Q: What surface of the target does the binder cover?

A: A mostly helical face of a VWFA domain-containing protein from Sphingomonadaceae, along with neighboring loops. All structures and binding effects here are computed, not measured.

Q: The target is MNTITLTPETITEYDFVIGLDASGSMASPSTRYPGKTRWQEAQETIFGLASILGQYDTDGIDIVVFGGSVEVHEGVTADKVASIFQARSPRGSTPLAEAIQKIDALNGDGKKAVALIFTDGEPDDRAAAEAAIVSAAGKLEKDEDFTILFVQIGDDAGAAKFLAHLDDGLTSAKFDIVDTISAAEADKLEPIDLINKAIND
The starting nanobody is QVQLVESGGGLVQAGGSLRLSCAASGITISDFYLGWYRQAPGKERELVAGITVIIERSYYADSVKGRFTISRDNAKNTVYLQMNSLKPEDTAVYYCAAIELFGPGNEYWGQGTQVTVSS

Predicted starting complex, target first:
């Protein structure tokens, strides 16, 4: 097992993608912040991440928004985050499998990649989401070439169980590329430390 | 009607300290993402430090982490930047910003205050 410790110098060797759940359940109250929605909780976290990660990649980060449909936004800087959230209301289904496929497609340049997927619920099709992860892992030469960190917003027990299964239970995958963390725990980490956790699991 | 007024800039020797203040009127700062940004000549404006609304988490550029501290005083409607161990590369115009993350997305910016760090 190889432990990788990212520094400000080495973090530039990675591509970063944010997956953002925009399904109807994200309009629900935040379990941590009274008077706010899960959507607002996610928006604030993503704005902070884009602000810090944009210092390492001045062209911005990629954001894949999935709820009903899946939208890809490339090269997002912190000043563009508000417009993404304003153009879209959380509604509809949770097409996680398609989101993973779009994220995987963004990784075509041969660099190491980390995807941070923010979600509060279970996907439309659990088996399809598993298959998308297994397929992405199967394309890799090395375990460390692609990592998915699921960040769970809210406290839905079914979602937690499903994400734990993706983390630990994909025995047919060539590599174990999934890690999970709650939003509450993720918020205690600096962005570089959160990424270090994801890649060293 | 909305006004952000920075103060506390000036000339200081390397290794010194400054505290910037940004007094807000026309808004309640506890409802806004608050940030300090800086712009050196010929460079783009960059984030120095920010503090979020809901989570109340502070973010810092790597170049200032451990040396600068953002804080706010809601009773005075004022945001601060404590700048310690200043370096010549910290020389810039420093701007206070209040950004409405929810709703229409209004951004309010101060006029800026010059910080010059001599070697």
Numbering runs sequentially along each chain, without an antibody scheme. What do the binder swaps I54Q in CDR2 and L101F in CDR3 do together?

A: They are predicted to impair binding severely. Originally, binder Ile54 rests against the target's Tyr33, Lys36, Gln40 and Glu44, and Leu101 against its Glu44 and Phe47. The mutant has no reliable modelled placement, so neither swap can be singled out.

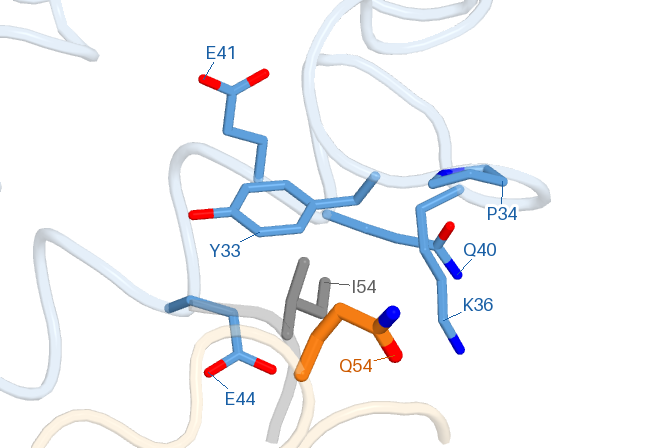
I54Q near target Tyr33, Lys36 and Glu44, with the old side chain gray, the new one orange and target residues blue. Dashes in these pictures mark polar contacts in a single prediction; the text follows the consensus of the predictions, so the two can differ.

Q: What about Y33F in CDR1 with E107F in CDR3?

A: This pair is computed to be favorable and becomes the running best. Binder position 33 keeps touching target Phe47. Phe107 reaches the target's Phe47 and Asp79, where glutamate had no lasting contact. Added aromatic packing plausibly helps, though the swaps are not separated.

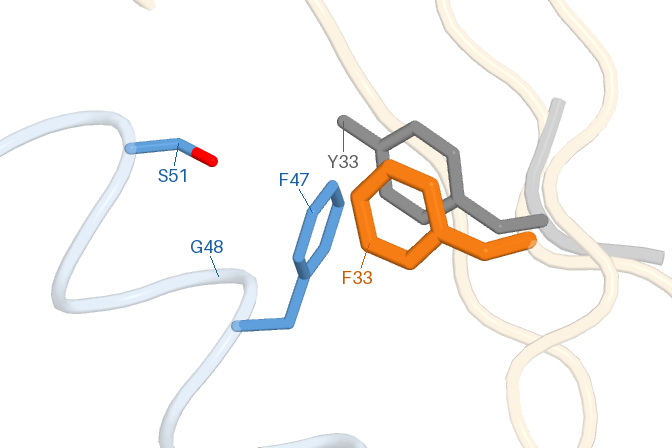
Y33F beside target Phe47, Gly48 and Ser51.

Q: And I54R with Y59V, both in CDR2?

A: The mutant is predicted to impair binding. Arg54 puts positive charge near target Lys36, which isoleucine packed against. The smaller Val59 keeps the target's Ile52 and Pro191 but loses Gly48. Either change could contribute.

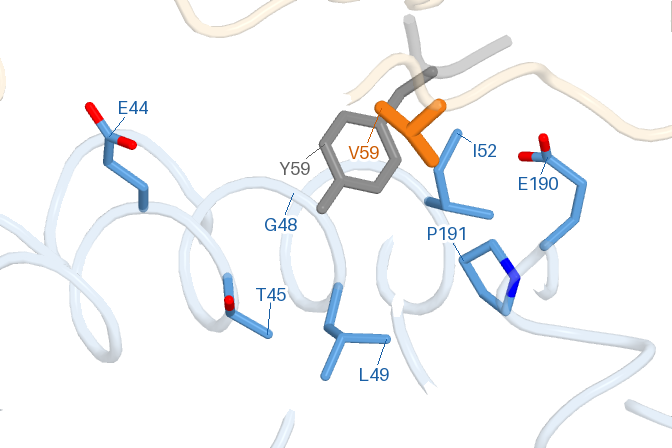
Y59V near target Gly48, Ile52 and Pro191.

Q: How do T52I and I55E fare in that loop?

A: They are computed to be highly unfavorable. In the running best, Thr52 meets target Glu44 and Ile55 meets target Tyr33. The mutant cannot be placed with confidence; adding carboxylate near an acidic patch is one possible cause.

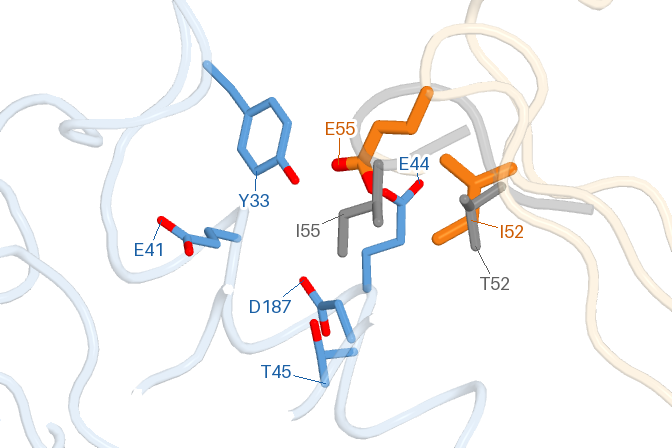
I55E and T52I laid onto the earlier design's pose, near target Tyr33, Glu44 and Asp187.

Q: Does I99L in CDR3 matter?

A: Yes, it is predicted to impair binding. Both isomers touch target Phe47, and binder Leu101 even gains target Gln43, so the contacts leave this unexplained.

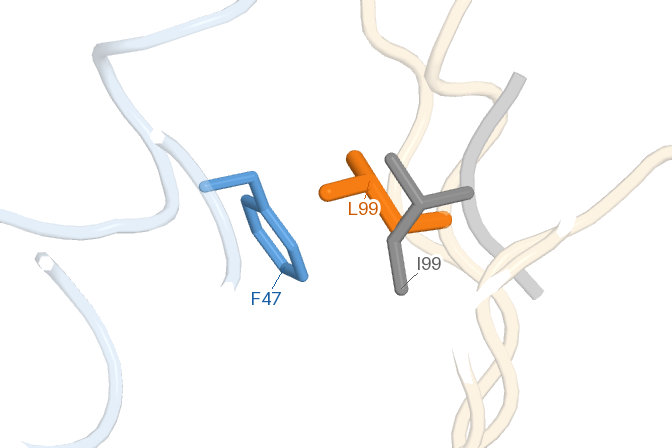
I99L beside target Phe47.

Q: What happens with I55G?

A: The swap is predicted to improve binding and is carried forward. Glycine only grazes target Tyr33, which isoleucine packed against. However, the binder's Tyr60 backbone gains a hydrogen bond to target Glu190, and framework Lys65 a salt bridge to target Asp193, while binder Asp62 loses target Tyr56. Glycine may let CDR2 settle differently.

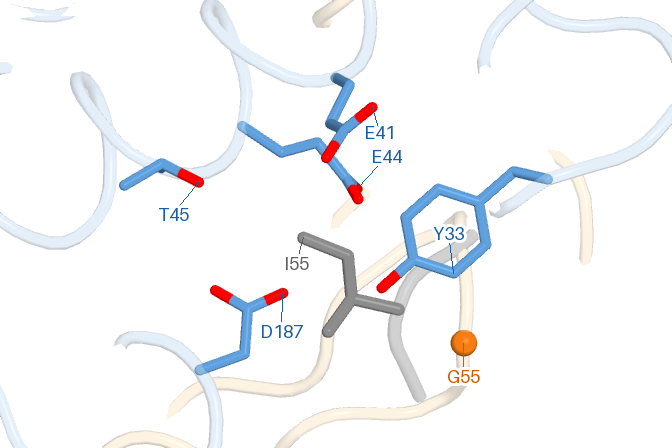
I55G near target Tyr33, Glu44 and Asp187.

Q: What about I54Y with F107L?

A: This mutant is computed to be strongly unfavorable. Tyr54 keeps the target's Tyr33 and Lys36 and hydrogen-bonds to its Pro34 backbone, but loses the packing and backbone bond with Glu44. Leu107 holds neither target Phe47 nor Asp79, so both loops give up contacts.

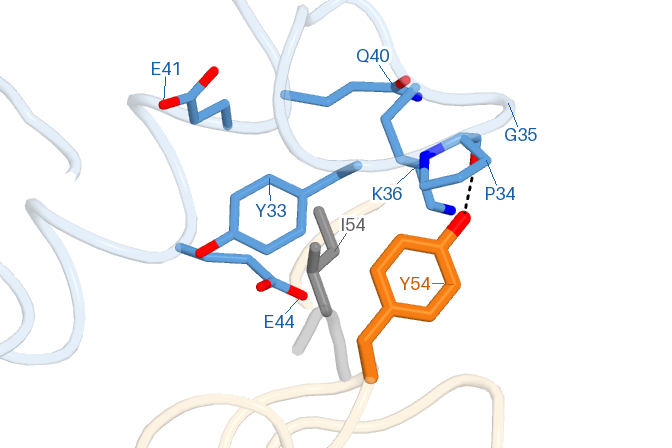
I54Y near target Tyr33, Pro34, Lys36 and Glu44.

Q: And R57N with Y59R in CDR2?

A: Together they are predicted to impair binding. Arg57 bonds to the target backbone at Asp187 and Leu189 and forms a salt bridge with Asp187; asparagine instead bonds to target Tyr33. Arg59 takes over the salt bridge but gives up tyrosine's packing on target Gly48 and Pro191. Relocating the charge apparently does not compensate.

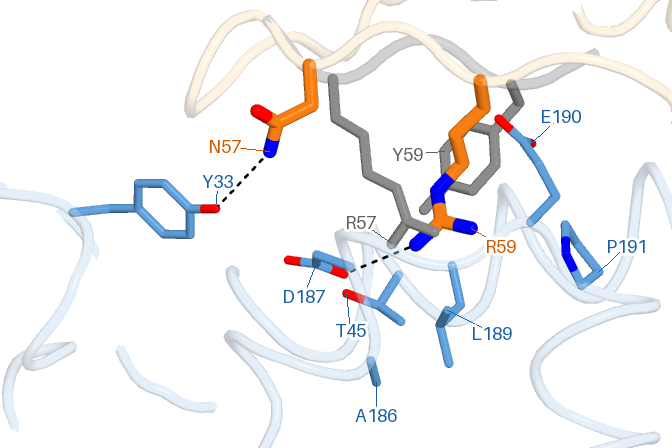
Y59R and R57N near target Tyr33, Asp187, Leu189 and Pro191.

Q: How does I54F do alongside P104S in CDR3?

A: The combination is computed to be favorable, making it the running best. Phe54 retains the target's Lys36 and Glu44, including the backbone bond. Ser104 hydrogen-bonds through its backbone to target Gln86, which proline only brushed. Removing proline frees a backbone NH and loosens the loop, but either swap could be responsible.

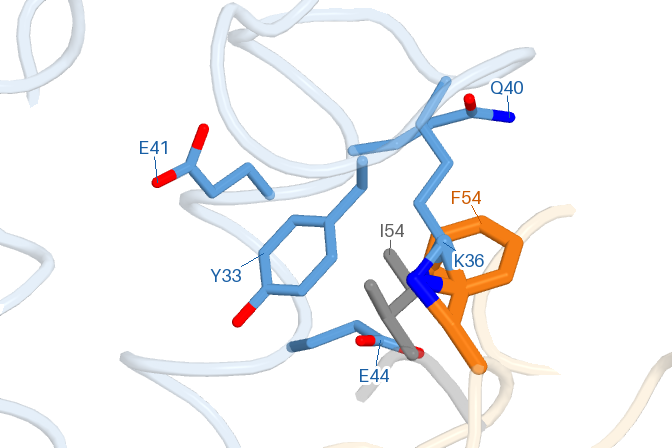
I54F near target Lys36, Gln40 and Glu44.

Q: What do F102S and F107L do in CDR3?

A: They are predicted to impair binding greatly. Phe102 lies across the target's Gln40, Gln43 and Glu44, whereas serine makes no stable contact. Leu107 loses target Phe47 and scarcely reaches Asp79. The smaller side chains probably leave both patches uncovered.

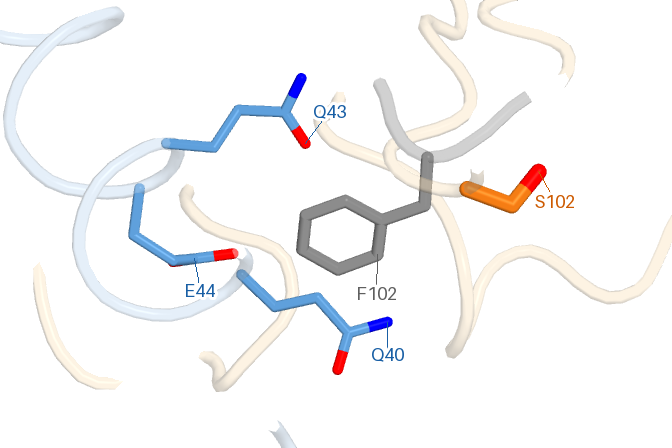
F102S near target Gln40, Gln43 and Glu44.

Q: And F102K with G103W?

A: That pair is computed to be very unfavorable. Lys102 only skims the target. Trp103 packs against target Ala87, Arg88 and Ser89 but loses glycine's backbone bond to Gln86, and binder Phe107 loses both partners. The bulky indole may displace the loop.

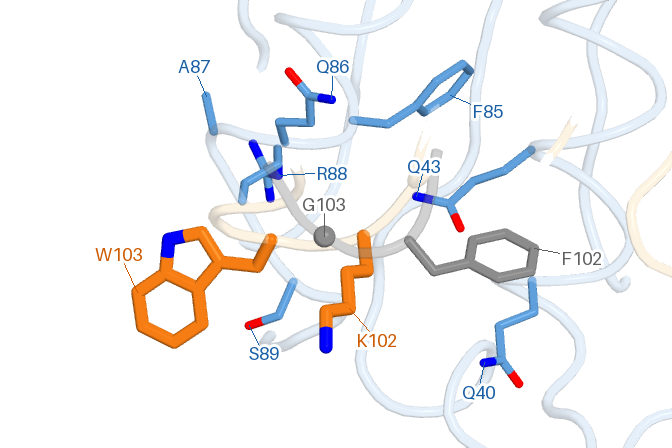
F102K and G103W near target Gln43, Gln86 and Arg88.

Q: What if F102K comes with F107M?

A: The mutant is predicted to impair binding sharply. Lysine abandons the ring's patch and just grazes target Gln86. Methionine keeps target Asp79 but not Phe47. These flexible chains seem poor substitutes for flat rings.

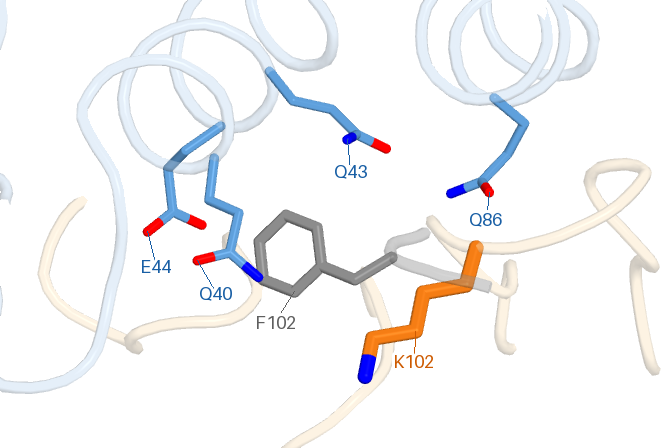
F102K near target Gln40, Gln43, Glu44 and Gln86.

Q: How about R57Q with F102L?

A: They are computed to be unfavorable. Gln57 keeps the bond to the target's Asp187 backbone but loses the one to Leu189. Leu102 preserves phenylalanine's partners. Losing arginine's reach and charge near acidic residues may matter, though leucine could also contribute.

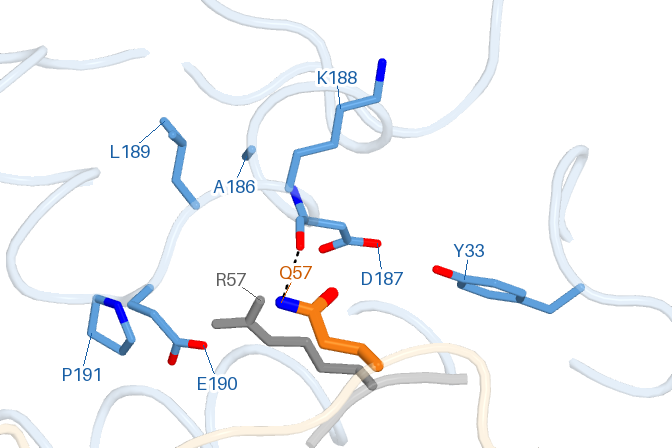
R57Q near target Asp187, Leu189 and Glu190.

Q: And F54K with Y59W?

A: This mutant is computed to be roughly neutral, and the running best stays. Lys54 loses target Glu44 and hardly touches Lys36. Trp59 keeps the target's Gly48 and Pro191 but trades Leu49 and Ile52 for Thr45. Binder Glu56 gains a salt bridge to target Lys36 while nearing like-charged Glu44. Gains and losses may cancel.

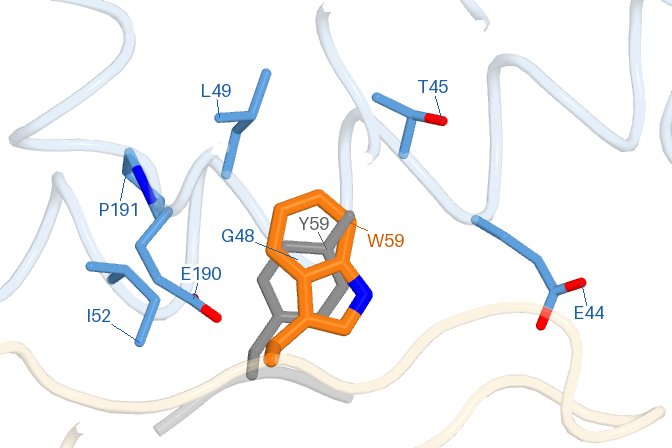
Y59W near target Thr45, Gly48, Ile52 and Pro191.

Q: What about V53R in CDR2 with L101F?

A: The pair is predicted to impair binding. Arg53 adds a salt bridge to target Glu44 and a hydrogen bond to Gln43, and Phe101 adds the target's Gln43 and Ala82. Yet binder Phe102 loses Gln43 and Glu44, suggesting that the larger residues crowd it out.

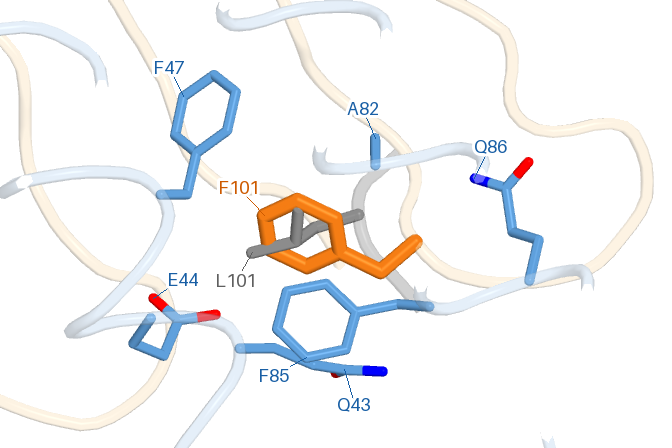
L101F near target Gln43, Glu44, Phe47 and Ala82.

Q: And L101F with E56D in CDR2?

A: This is computed to be heavily unfavorable. Asp56 keeps packing on target Tyr33, adding a hydrogen bond there and a salt bridge to Arg32. Phe101 again spreads onto target Gln43 and Ala82, while binder Phe102 loses Gln43. Crowding may recur, but the contacts do not explain so large a drop.

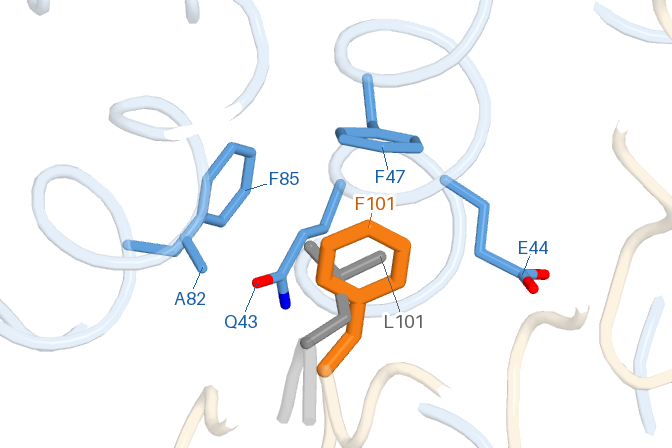
L101F beside target Gln43, Phe47 and Ala82.

Q: What does the reversion F33Y do with S58A in CDR2?

A: The mutant is predicted to improve binding and becomes the running best. Binder Tyr33 keeps target Phe47 but loses Gly48, and neither serine nor alanine at 58 contacts the target consistently. The contacts offer no explanation. The result does hint that the earlier Y33F and E107F gain came from Phe107.

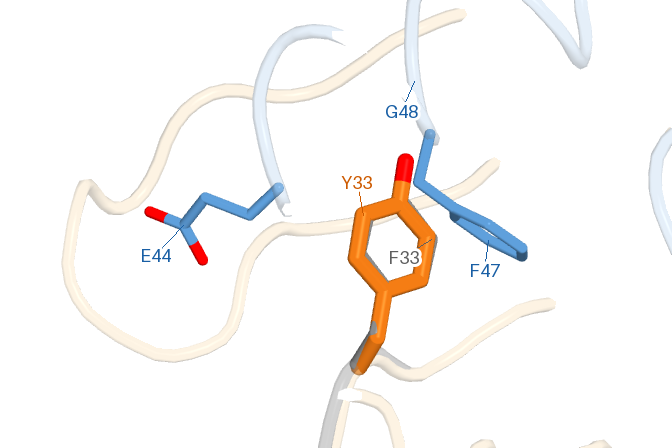
F33Y beside target Glu44, Phe47 and Gly48.

Q: And G105S in CDR3?

A: The swap is computed to be unfavorable. Serine packs on target Ala82 and bonds to its backbone, where glycine made only glancing contact. However, binder Leu101 loses Ala82 and Phe107 loses target Phe47, so the new bond may come at the expense of better packing.

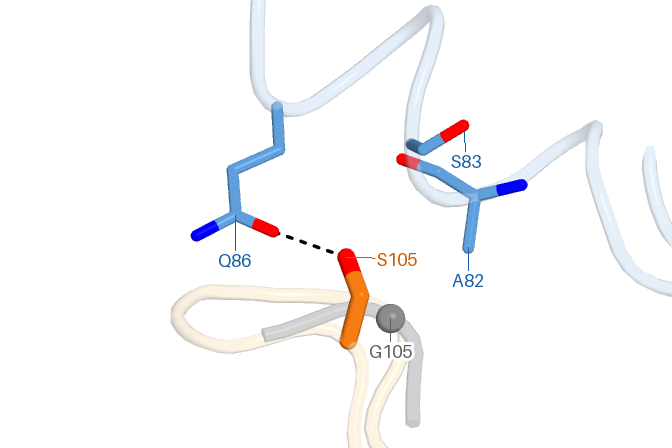
G105S near target Ala82, Ser83 and Gln86.

Q: Which design comes out best overall?

A: The one carrying I54F, I55G, S58A, P104S and E107F, with binder Tyr33 restored. It has a confidently modelled interface and is predicted to bind far better than the start.
Its sequence is QVQLVESGGGLVQAGGSLRLSCAASGITISDFYLGWYRQAPGKERELVAGITVFGERAYYADSVKGRFTISRDNAKNTVYLQMNSLKPEDTAVYYCAAIELFGSGNFYWGQGTQVTVSS

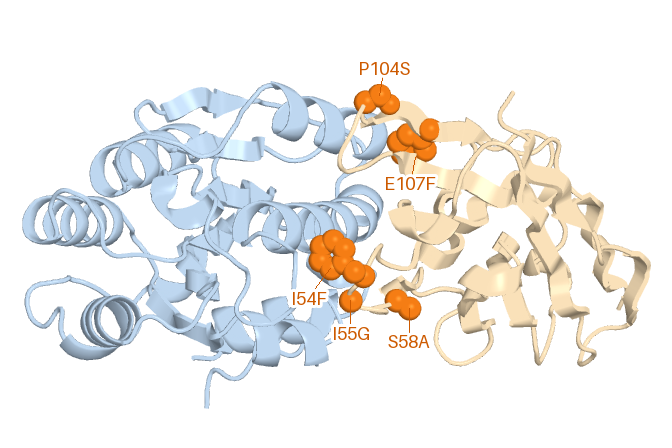
The final complex, target pale blue and binder pale orange, with side chains that differ from the start as orange spheres.

Q: What does this target want from a binder?

A: The predictions favor surrounding target Phe47 with hydrophobic side chains: binder Tyr33, Ile99, Leu101 and Phe107. They also favor the binder's Phe102 over target Gln40 and Gln43, Phe54 by Lys36 and Glu44, and a large aromatic at 59 over Gly48 and Pro191. Polar support comes from the binder's Val53 backbone bonding to target Glu44, and Arg57 reaching the target backbone at Asp187 and Leu189. Glycine is preferred at binder positions 55 and 105.

The predictions argue against leucine at 99, phenylalanine at 101, tryptophan at 103, and replacing the rings at 102 or 107, although most of that evidence comes from paired swaps. Extra hydrogen bonds or salt bridges are not expected to help when they displace existing packing.